Student: The target is a cystatin domain-containing protein from Chloropicon: MAVGAYGGAEAVTAEVKEIVTGLKAEVEGKHGKAFQTFEPVSFVKQVVAGINYKVKVKVSEEECVHVLVYCPLPHTGEGPQLVSVESGKKVDDQIE

The starting minibinder is: QSAYEIISEFAEIYISMGMGKYELTDEEYEKFDKFFEAMMNDPEKAREYFDEFMKLVREIRNR

This is the structural model for those sequences.
């Protein structure tokens, strides 16, 4: 496996859930609507100068979004950054 | 455990520590950055670098 490739899908951890939930308002902004449901389900990760997380988040009974978050290494003083949101996903759609 | 998995675990621990539970010194940040650089430049020794990193993590957690 090449360094920097995305890994396999993982169940969310408390840390990943906290990270993406902290960005909920920004996700809503890019998606265009406020969510009544925001339930992180699973994620894949990629090592960069930090970690890229792609997180599957259930936002309704029938829809997930895939949220790409960049978490730089802490020496910059920067926290997690929302990179992109892909809407219109189903719970069983593969991330990516 | 592959080098990728070791480096991923390192980065997750480091990010978690920097997000505010611990007050890391500038020297500790510099050491952690050097561990990351070492792992990326020499993945075959990733476990060795990770073990040294965890010694420092345990010291920080115990203060």
């Amino acid at each position: 496996m090449a360094v920097g490739a995305y890994g396999g899908a993982e169940a969310v951890t408390a840390e990943v859930k906290e990270i993406v939930t902290g960005l909920k308002a920004e996700v809503e902004g890019k998606h265009g609507k406020a969510f009544q449901t925001f339930e992180p389900v699973s994620f894949v990760k990629q090592v960069v100068a930090g970690i890229n997380y792609k997180v599957k988040v259930k936002v309704s009974e029938e829809e997930c979004v895939h949220v790409l978050v960049y978490c730089p290494l802490p020496h910059t003083g920067e926290g997690p950054q929302l990179v992109s949101v892909e809407s219109g996903k189903k719970v069983d759609d593969q991330i990516e | 455990q592959s080098a990728y998995e070791i480096i991923s675990e390192f980065a997750e621990i480091y990010i978690s520590m920097g997000m505010g539970k611990y007050e890391l010194t500038d020297e500790e940040y510099e050491k952690f950055d050097k561990f990351f650089e070492a792992m990326m430049n020499d993945p075959e020794k990733a476990r060795e670098y990770f073990d040294e990193f965890m010694k420092l993590v345990r010291e920080i957690r115990n203060r």

All structures here are computed rather than measured, and each change in binding reflects how a prediction rates that variant's interface.

What does Y4->F do in the binder's first helix?

Tutor: It gives a large predicted gain. Y4 lies against target G4 and V47 and hydrogen-bonds to the backbone of A5 and K45. Phenylalanine gives up those bonds but packs against G7, K45 and V47, while binder S8 also reaches K45. The ring probably sits better without its hydroxyl. This mutant becomes the current lead.

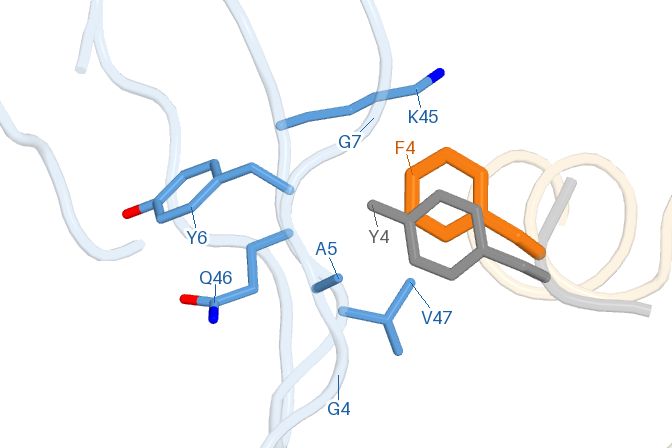
Y4->F near target G7, K45 and V47, with the old side chain gray, the new one orange and target residues blue. In every panel, a dashed line is a polar contact in that particular model; some don't hold up in repeat predictions, and the text doesn't count them.

Student: And adding a hydroxyl in the second helix, with F36->Y?

Tutor: That is computed to be unfavorable. F36 rests on target V47, A49 and L73. Tyrosine keeps L73 and bonds to the V48 backbone, but loses the other two. The bond apparently cannot repay the lost nonpolar packing.

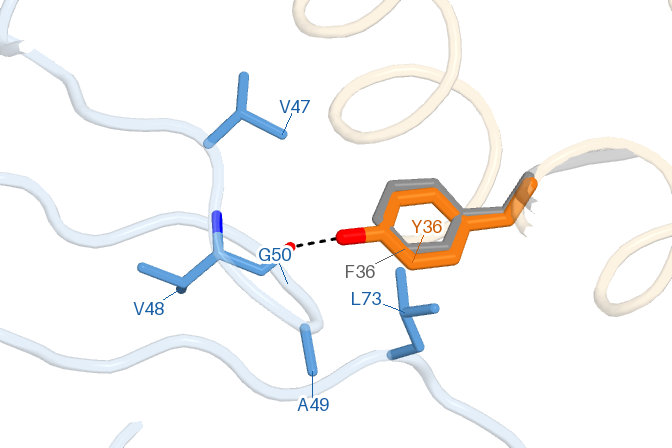
F36->Y beside target V47, V48, A49 and L73.

Student: What about F36->I?

Tutor: The predicted effect is strongly negative, and no reliable binding arrangement emerges. Isoleucine is nonpolar too, but shorter and branched, so it may fail to span target V47, A49 and L73. F36 stays.

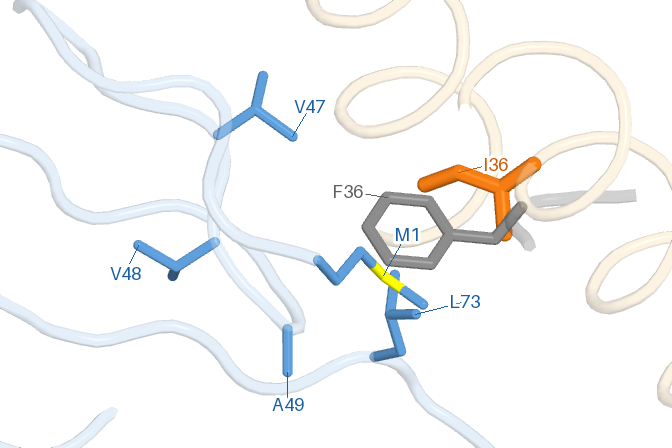
F36->I with target V47, A49 and L73.

Student: How does D26->N fare, also in helix two?

Tutor: It is a predicted gain. D26 has no consistent target contact, and asparagine only grazes target H75. Removing a negative charge may help, but the contacts don't explain the result. N26 joins F4 in the current lead.

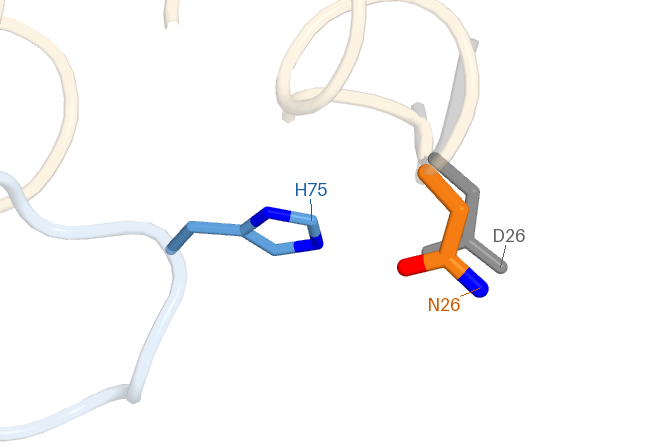
D26->N near target H75.

Student: What happens with F4->E/E12->K/F36->Y/M40->E?

Tutor: A large predicted loss, with no dependable pose. The swaps put charges where F4 and M40 pack around target V47, reverse the charge of E12, which pairs with target K45, and repeat the F36 swap. Any of these could hurt, and their effects can't be separated.

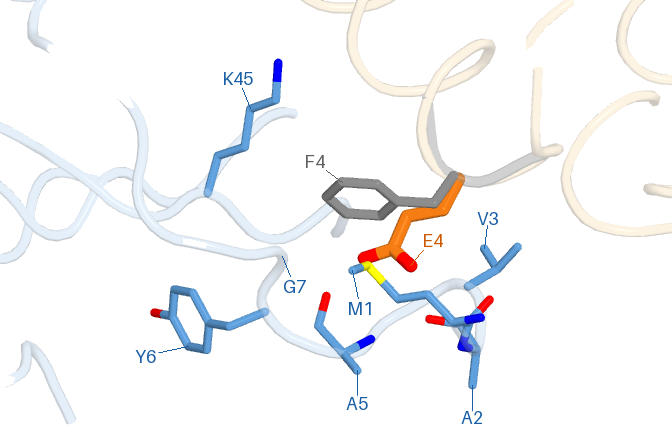
F4->E near target M1, G7 and K45, with the mutant laid onto the earlier design's pose.

Student: And Y29->E, in the second helix?

Tutor: That is computed to be strongly unfavorable. Y29 lies against P74 and H75 of the target, whereas glutamate hardly reaches them. Binder F4 also loses target M1, and M40 loses V47. A broad ring seems to cover the proline and histidine better than a flexible, charged chain.

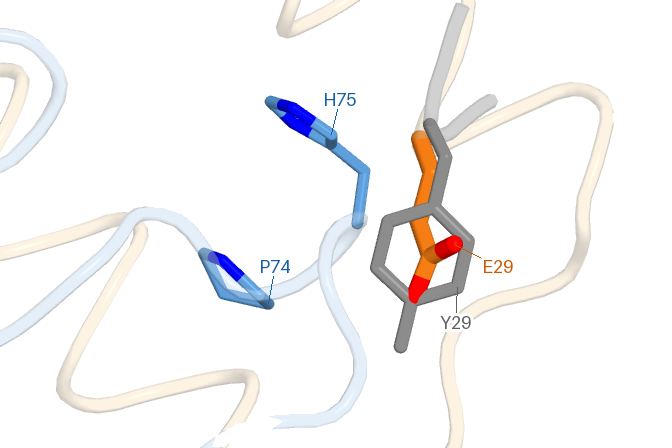
Y29->E beside target P74 and H75.

Student: Suppose the ring stays, with Y29->F?

Tutor: The predicted effect is negative, though less so than with glutamate. Phenylalanine still covers target P74 and H75, but binder M40 slips off V47. The local contacts don't show why the hydroxyl matters here. The current lead keeps Y29.

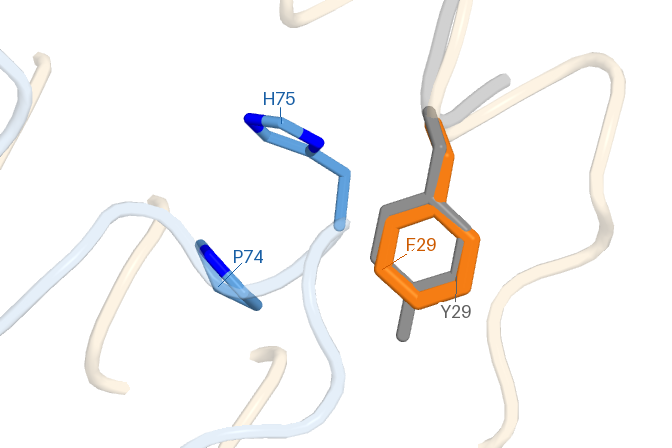
Y29->F against target P74 and H75.

Student: Back in helix one, what does F4->L do?

Tutor: It brings a large predicted loss. In the current lead, F4 packs on target M1, G7, K45 and V47, while leucine only brushes M1, A2 and V47. Binder I7 loses V3 and V47, and S8 loses K45. The flat ring probably helps seat this whole end of the helix.

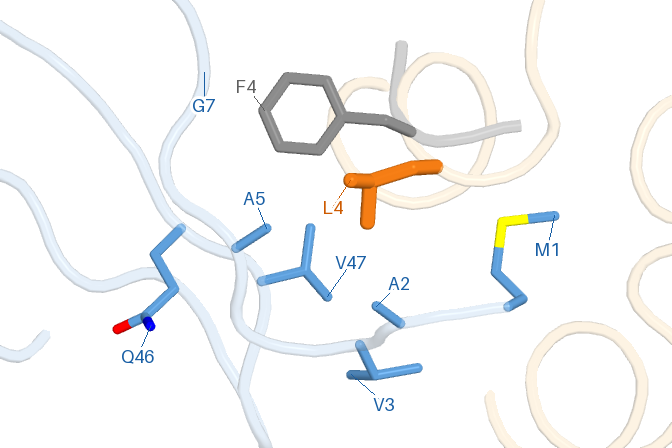
F4->L near target M1, A2, G7 and V47.

Student: How about A11->T, further along that helix?

Tutor: This swap is computed to be unfavorable. Alanine touches target I51, and threonine meets G50 instead. Binder E12 picks up I51, and I15 trades L73 for P74. The added bulk may nudge the helix into a poorer fit in this setting.

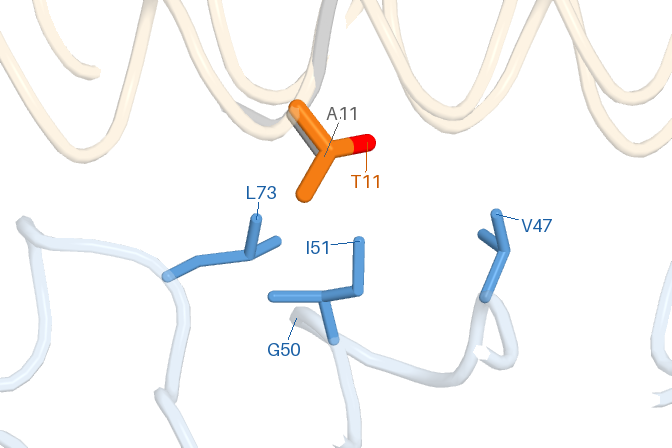
A11->T beside target G50 and I51.

Student: What comes of F4->Y/A11->L/G18->A/N26->D?

Tutor: The predicted effect is strongly negative, and the binder has no trustworthy placement. Two swaps undo earlier predicted gains, while the others enlarge small residues facing target I51 and P74. This mutant alone can't apportion the blame.

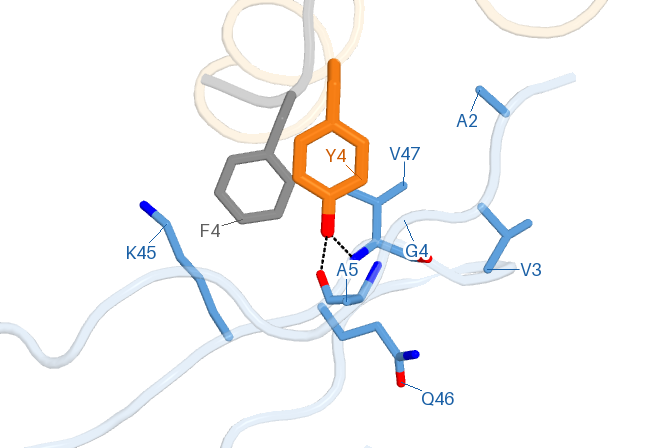
F4->Y near target A5, K45 and V47.

Student: Then what about G18->A by itself?

Tutor: That too is a large predicted loss, with no convincing pose. G18, in helix one, just skims target P74. Alanine normally suits a helix better than glycine, so I infer that even a methyl group crowds this spot. A light contact need not mean spare room.

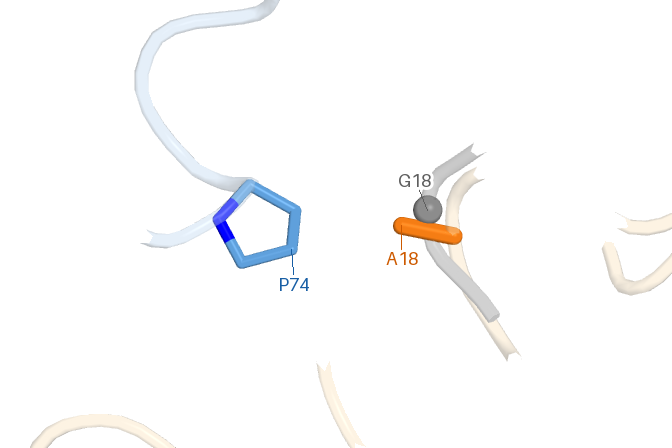
G18->A next to target P74.

Student: And E30->T, in helix two?

Tutor: It is computed to be unfavorable. E30 lightly touches target H75, and threonine makes no lasting contact. Glutamate's reach or its greater liking for helices might matter, but so faint a contact explains little.

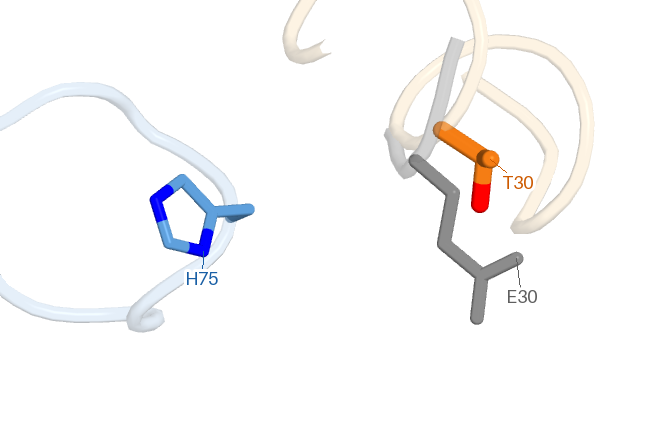
E30->T near target H75.

Student: What does I15->F do in the binder's first helix?

Tutor: The predicted effect is strongly negative, leaving no reliable model of the complex. Binder I15 nestles among target G50, I51, C71 and L73. A rigid aromatic ring is probably too big for that space.

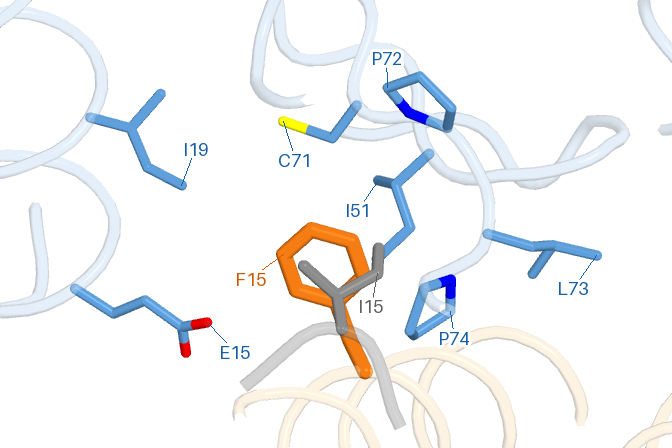
I15->F among target I51, C71, P72 and L73.

Student: How does F4->Q/E12->R/Y14->F/M40->P turn out?

Tutor: As a large predicted loss, without a credible pose. It removes the F4 ring, puts a positive charge opposite target K45, and strips the hydroxyl from Y14, which packs on target L73 and P74. Proline could also distort helix two where M40 meets target V3 and V47. No single cause is isolated.

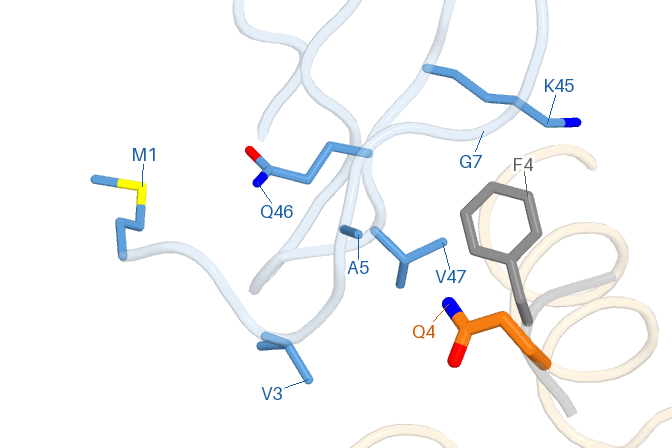
F4->Q near target M1, G7, K45 and V47.

Student: What about a bigger ring, with F4->W?

Tutor: That is computed to be strongly unfavorable. Tryptophan keeps target V47 and adds V3, but loses M1, G7 and K45. Binder I7 loses V3 and M40 loses V47, although M19 gains target I19. With tyrosine and leucine also trailing, this site seems to select phenylalanine's particular size and shape.

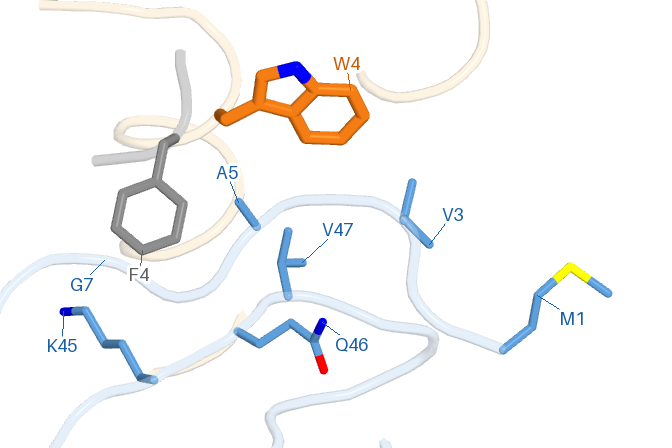
F4->W near target V3, G7, K45 and V47.

Student: And E12->D, in the same helix?

Tutor: The swap gives a large predicted loss, and the pose becomes uncertain. E12 forms a salt bridge with target K45 and both packs against and hydrogen-bonds to Y53. Aspartate keeps the charge but is one carbon shorter, so it probably can't reach both partners.

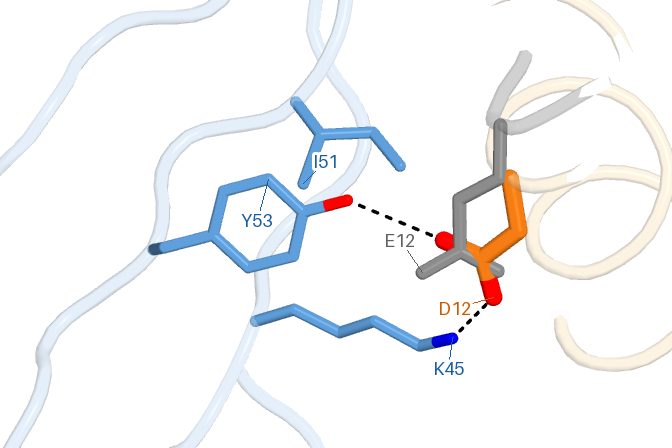
E12->D facing target K45, I51 and Y53.

Student: What does Y14->L do nearby?

Tutor: Its predicted effect is strongly negative, again with no dependable arrangement. Y14 lies across target L73 and P74. Aromatic rings often pack well on proline, and leucine likely offers too little surface to replace this one.

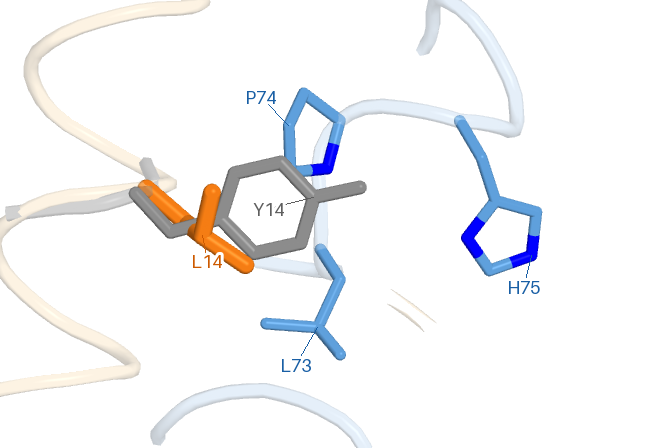
Y14->L beside target L73, P74 and H75.

Student: And A11->T/I13->T/Y29->F/L56->K?

Tutor: That combination is a predicted gain and becomes the current lead. T11 now touches both G50 and I51 of the target, and F29 keeps P74 and H75. Binder E12 gains I51, I15 trades L73 for P72, and F4 loses V47. Positions 13, in helix one, and 56, in helix three, have no consistent target contact before or after.

A11->T and Y29->F are each predicted losses alone, so their effect may depend on context, or the other two swaps may outweigh them. No single swap can take the credit.

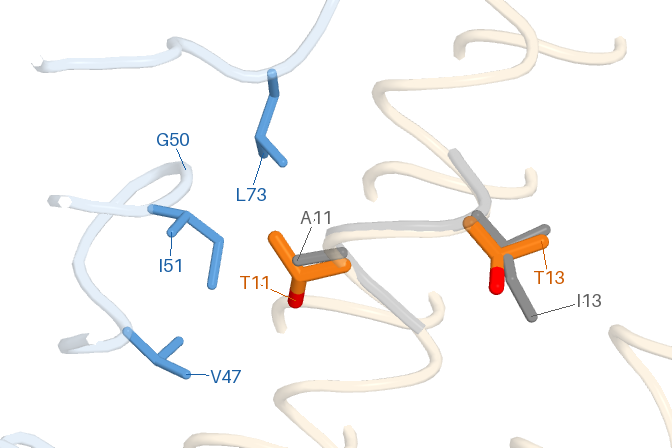
A11->T and I13->T, with target V47, G50, I51 and L73.

Student: Which design comes out best overall?

Tutor: That one, carrying Y4->F/A11->T/I13->T/D26->N/Y29->F/L56->K. It has a confidently modelled interface and a large predicted gain over the start.

Its sequence is: QSAFEIISEFTETYISMGMGKYELTNEEFEKFDKFFEAMMNDPEKAREYFDEFMKKVREIRNR

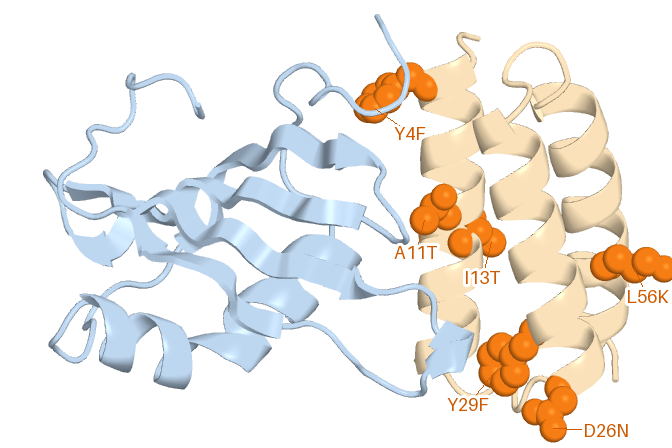
The final complex, with the target pale blue, the binder pale orange and side chains that differ from the start as orange spheres.

Student: So what does this target want from a binder?

Tutor: The predictions favor closely fitted, mostly nonpolar packing from two helices. On the first, they favor phenylalanine at 4 against target M1, G7 and K45, isoleucine at 15 by target I51 and C71, and tyrosine at 14 over target L73 and P74. Glutamate at 12 supplies the charge and reach for target K45 and Y53. Position 18 is best left as glycine, and 11 as alanine, or threonine in the final combination.

On the second helix, they favor phenylalanine at 36 across target V47, A49 and L73, a ring at 29 against P74 and H75, asparagine at 26 and glutamate at 30. Binder I7 and M40 cover target V3 and V47, and D33 hydrogen-bonds to H75, though none of these is changed alone.

The predictions argue against replacing the rings with aliphatic or charged side chains, adding hydroxyls at 4 or 36, enlarging 4, 15 or 18, and shortening 12. At this surface, shape appears to matter as much as chemistry.